# Tuning a minibinder against aldose-1-epimerase

The target, aldose-1-epimerase from Anaerobiospirillum: MHLSGKTINLVSQDYTATIVTMGGAIAGLKYRDRDITMPFNPQSIPISHQGKILAPWPNRISDGRYSFDKREFQLPITELSTMSASHGLVAWQDWQIEDMTNSSAVLVTHVNPVYGYPFLIKLTAHYELINGMGLKVSITALNEGKADAPYGVGMHPYITCNQALIDDCKLTMPFTKCFTLTERKVPDQEVDASSMNFDFTQGRKLGDIEIDHCFLSSDEKRMSTIMLENDELQVYCKTNAPFVQLFTPAKLGRKCLAVEPMSCPANAFNNHIGLITLKEQQYYTLDYVIGALDKKPHASGD

The starting binder, 67 residues long: MKKFTKKEVEALAKRAEKVMEKAKKKNDEDLEFYAFFKYFLIKRFGLELPPESILKSLEELEKEAKE

The site is a stretch of target strands and nearby loops. The binder's second helix lies across it, setting F33, F36, F37 and F40 against target side chains that include I130, M133, K136 and M223. Residues numbered up to 67 here are the binder's, and higher numbers are the target's.

All the structures and outcomes below are model predictions, not experimental results. Each step mutates the template, meaning the best design so far.

## Helix 2 and the adjoining loop

Does L31E+L49F improve or worsen binding to the target?

Prediction: It worsens it greatly. In the template, L31 only grazes target R222, while loop residue L49 rests on target Y283. The variant cannot be placed reliably on the target, and neither mutation can be blamed individually.

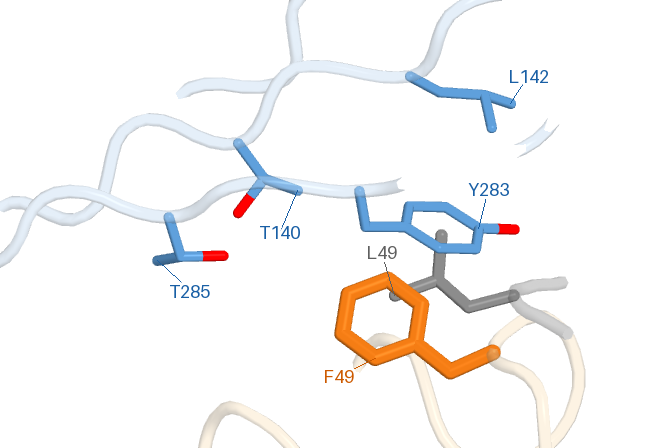
L49F near target L142 and Y283, with the old side chain gray, the new one orange and target residues blue. These views use one predicted model apiece and draw its polar contacts as dashes; the text goes by what most predictions agree on, which may be fewer bonds.

Would the F40L+R44Y variant bind more weakly than the template, or more strongly?

Prediction: Much more weakly, most likely. F40 lies against target H126, E128 and K136, and R44 forms a salt bridge with target E98. Losing the ring at 40 or the charge at 44 could matter, but there is no dependable complex to inspect.

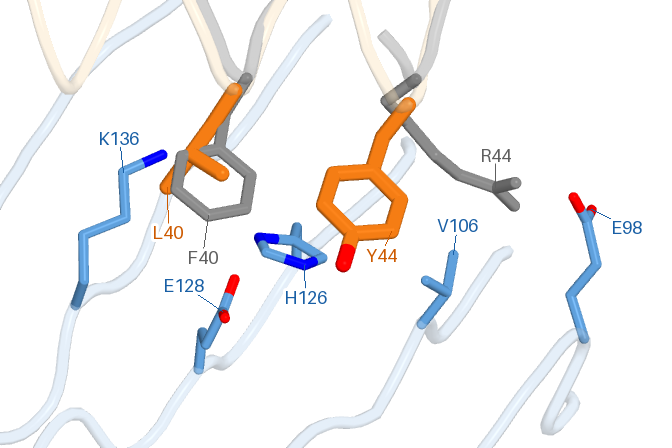
F40L+R44Y with target E98, H126, E128 and K136.

If we introduce E29W, should we expect the binder to improve?

Prediction: No, expect a decline. E29 pairs its negative charge with target K238. Tryptophan still touches that lysine but cannot form a salt bridge, which suggests that bulk is a poor substitute for charge here.

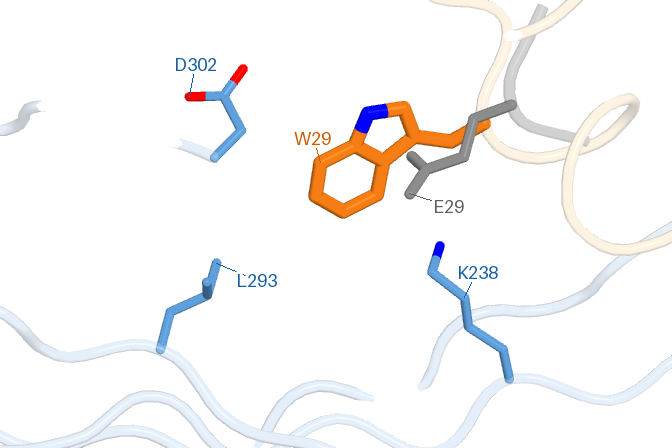
E29W beside target K238.

Does R44Q help or hurt binding?

Prediction: It hurts badly. Arginine reaches target E98 and leans on V106, whereas glutamine is shorter and uncharged. No convincing bound arrangement emerges, so the cause of the drop remains open.

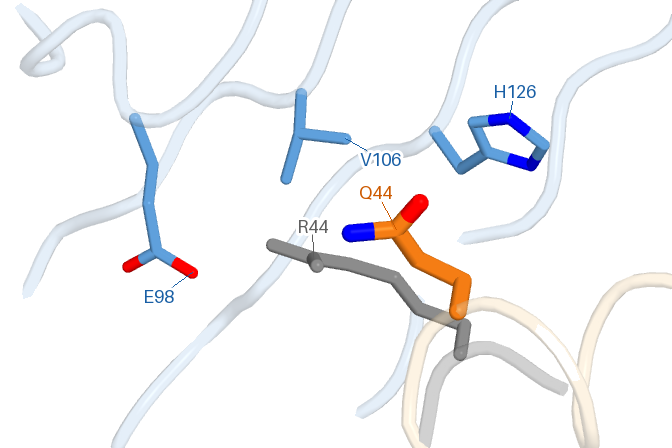
R44Q with target E98, V106 and H126.

Would D30N+L49A make a weaker binder or a stronger one?

Prediction: Probably a far weaker one. D30 forms a salt bridge with target R222 and hydrogen bonds to the backbone of R222 and M223. Asparagine removes its charge, while alanine trims the side chain that meets target Y283. Either might explain why the variant finds no clear placement.

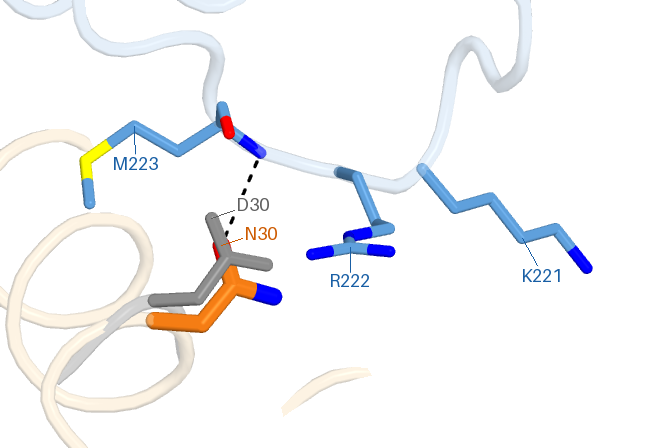
D30N beside target K221, R222 and M223.

## Helix 3 and the middle of helix 2

Should we expect an improvement from I54L+S57E?

Prediction: Yes, a large one. Neither original helix 3 residue keeps steady contact with the target. Now E57 lies against target Y283 and hydrogen bonds to it, L54 brushes it, and the binder's P50 joins them. A carboxylate is a good partner for a tyrosine hydroxyl, so the longer glutamate plausibly helps, though the two mutations cannot be separated. Both are carried forward in the new template.

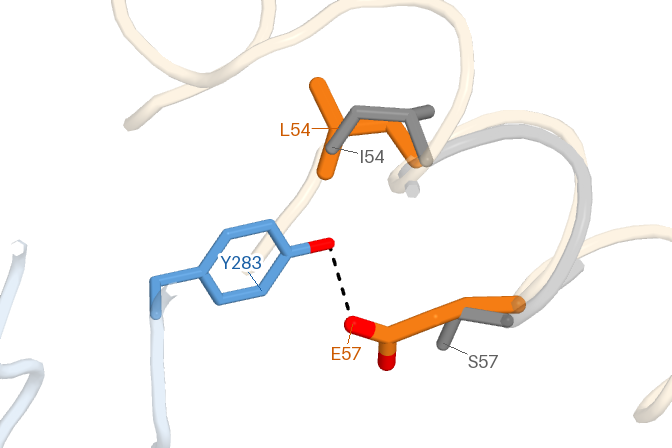
I54L+S57E around target Y283.

Does E29D+F37K improve binding or worsen it?

Prediction: It worsens it sharply. F37 nestles among target K136, M223, D287, Y288 and V289. Lysine would bring a charge into that close packing, and aspartate shortens the reach from position 29 to target K238. Both are possible costs, but the variant's position on the target is too uncertain to tell.

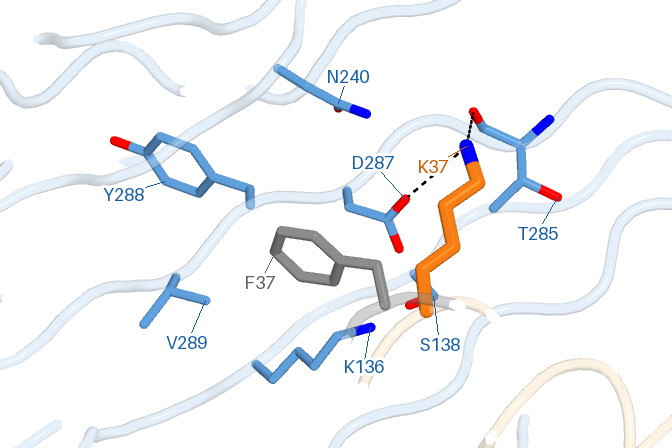
F37K among target K136, D287, Y288 and V289.

Would the R44E variant bind more weakly than the template, or more strongly?

Prediction: Probably neither; they are roughly equal. E44 gives up the bridge to target E98 and settles on H126, near the like charge of E128. Meanwhile the binder's E48 gains a salt bridge with target K122, which may compensate. The template keeps R44, but a positive charge there appears dispensable. The contacts do not explain why glutamine fares so much worse on the earlier template.

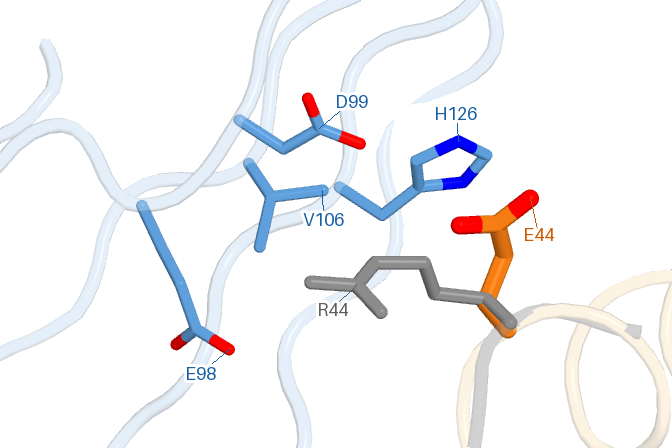
R44E with target E98, V106 and H126.

If we introduce F37W+R44E, should the binder improve?

Prediction: No, expect it to get worse. W37 keeps most of the old neighbors but trades target M223 for N240, and E44 bridges to target K136. Nearby, F33 loses target M133, and F40 loses H126 and E128. Since R44E alone is neutral, the larger ring probably unsettles this row of aromatics, at least in this pairing.

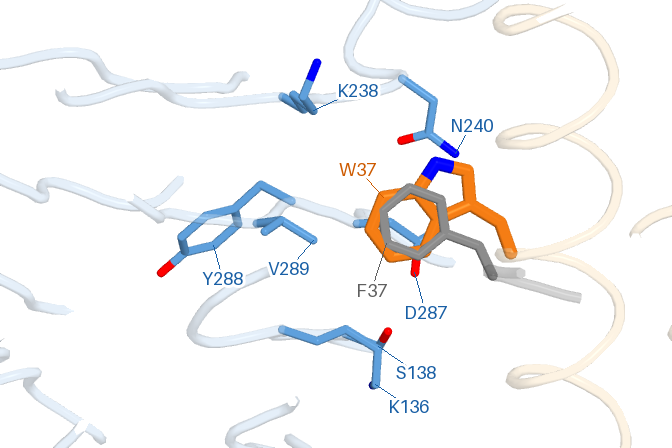
F37W among target K136, N240, Y288 and V289.

Is E29Y+S53I better or worse for binding?

Prediction: Far worse. Tyrosine removes the charge that pairs with target K238, and isoleucine puts a branched side chain where the small S53 meets target Y283. The first change echoes E29W, but without a trustworthy complex the blame cannot be divided.

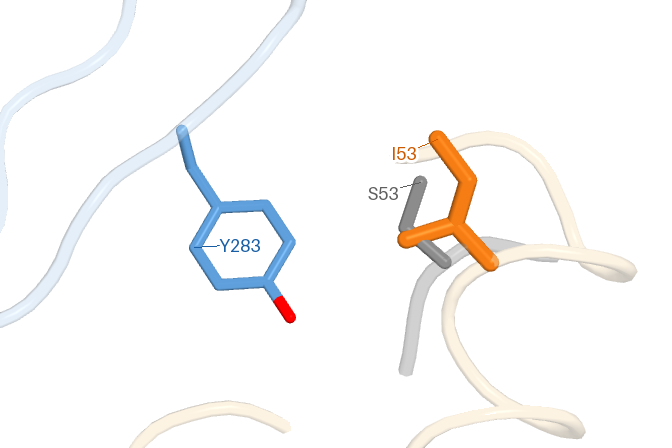
S53I next to target Y283.

Would F40H+E57K weaken or strengthen binding?

Prediction: Most likely weaken it, by a lot. H40 gains a hydrogen bond to target E128 but loses the hydrophobic I130. K57 still touches target Y283 without hydrogen bonding, and the bridge from E29 to target K238 also disappears. The new polar contact apparently cannot repay these combined losses.

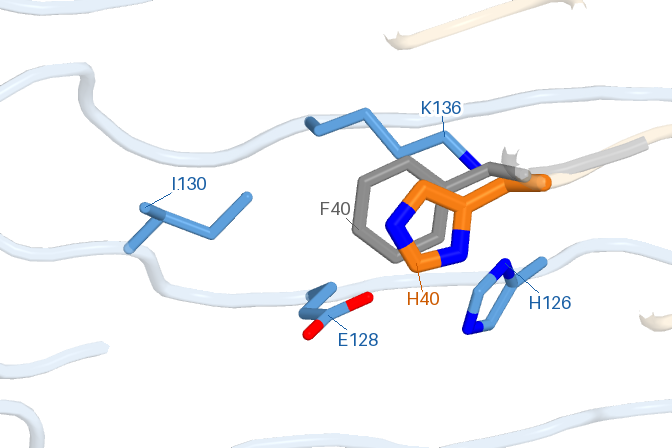
F40H with target H126, E128, I130 and K136.

## The flanks of the aromatic patch

Should we expect Y34F to improve the binder?

Prediction: No, a decline is expected. Y34 rests on target R222, and phenylalanine keeps that contact while adding K221 and N240. However, F33 loses target M133, F37 loses M223, and E64 loses its salt bridge to R222. Removing the hydroxyl seems to shift how the binder sits, at the expense of more useful contacts.

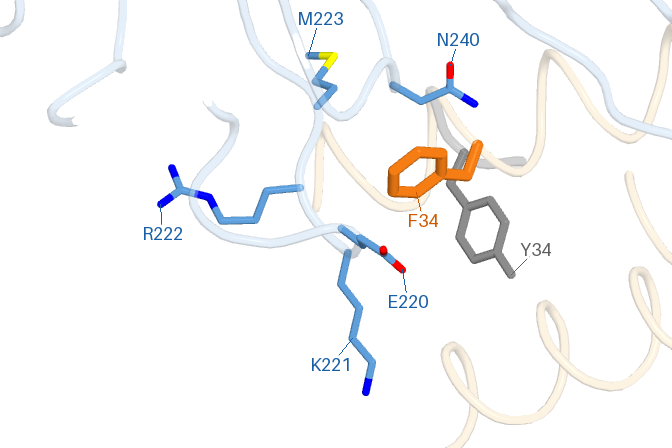
Y34F near target K221, R222 and N240.

Does L49Y improve or worsen binding?

Prediction: It worsens it severely. L49 fits against target L142 and Y283. Tyrosine hydrogen bonds to target T140 but leaves L142. Around it, P50 slips off target Q281, S53 leaves Y283, and E57 loses its hydrogen bond. The bigger side chain may be disrupting the whole cluster.

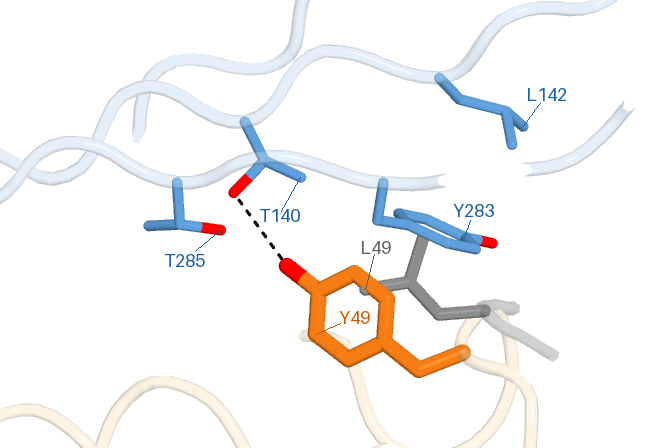
L49Y among target T140, L142 and Y283.

Would the F45L variant bind more weakly than the template, or more strongly?

Prediction: More strongly, most likely. In the template, F45 on helix 2 touches target T124, while leucine reaches both T124 and T140. R44 now hydrogen bonds to target H126 and bridges to E128, and E48 pairs with target K122. The smaller hydrophobic side chain may let this end of the helix sit more snugly. F45L joins the template.

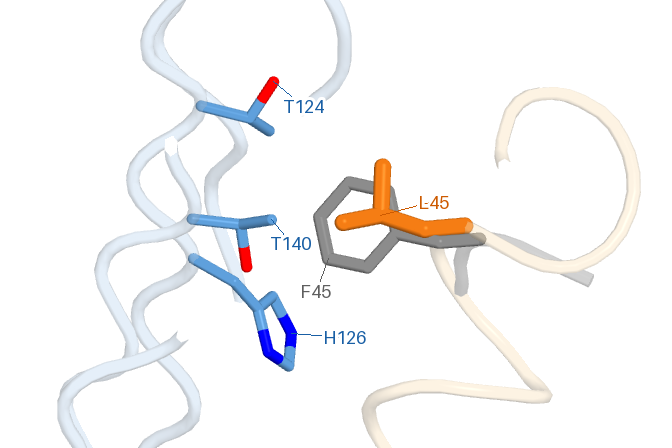
F45L with target T124, H126 and T140.

## The whole interface

The best design carries F45L+I54L+S57E. It is predicted to be far better than the start, with a confidently modelled interface.

Its sequence: MKKFTKKEVEALAKRAEKVMEKAKKKNDEDLEFYAFFKYFLIKRLGLELPPESLLKELEELEKEAKE

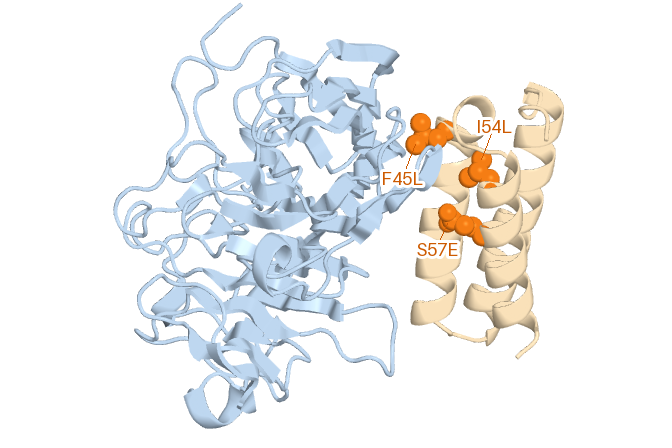
The final complex, with the target pale blue, the binder pale orange and the mutated side chains as orange spheres.

The predictions favor a hydrophobic face on helix 2, with F33, F36, F37 and F40 covering the region around target M133, K136 and M223. They prefer tyrosine to phenylalanine at 34, and leucine to phenylalanine at 45. Acidic residues border this face, with E29 meeting target K238, and D30 and E64 meeting R222. Position 44 is less clear-cut, tolerating glutamate in one template but not glutamine in another.

Around target Y283, the favored cluster is L49, P50, S53, L54 and the hydrogen-bonding E57. The predictions argue against tyrosine at 49, tryptophan at 29 and probably a larger ring at 37. More broadly, they discourage gaining a local contact at the cost of the packing and salt bridges around it.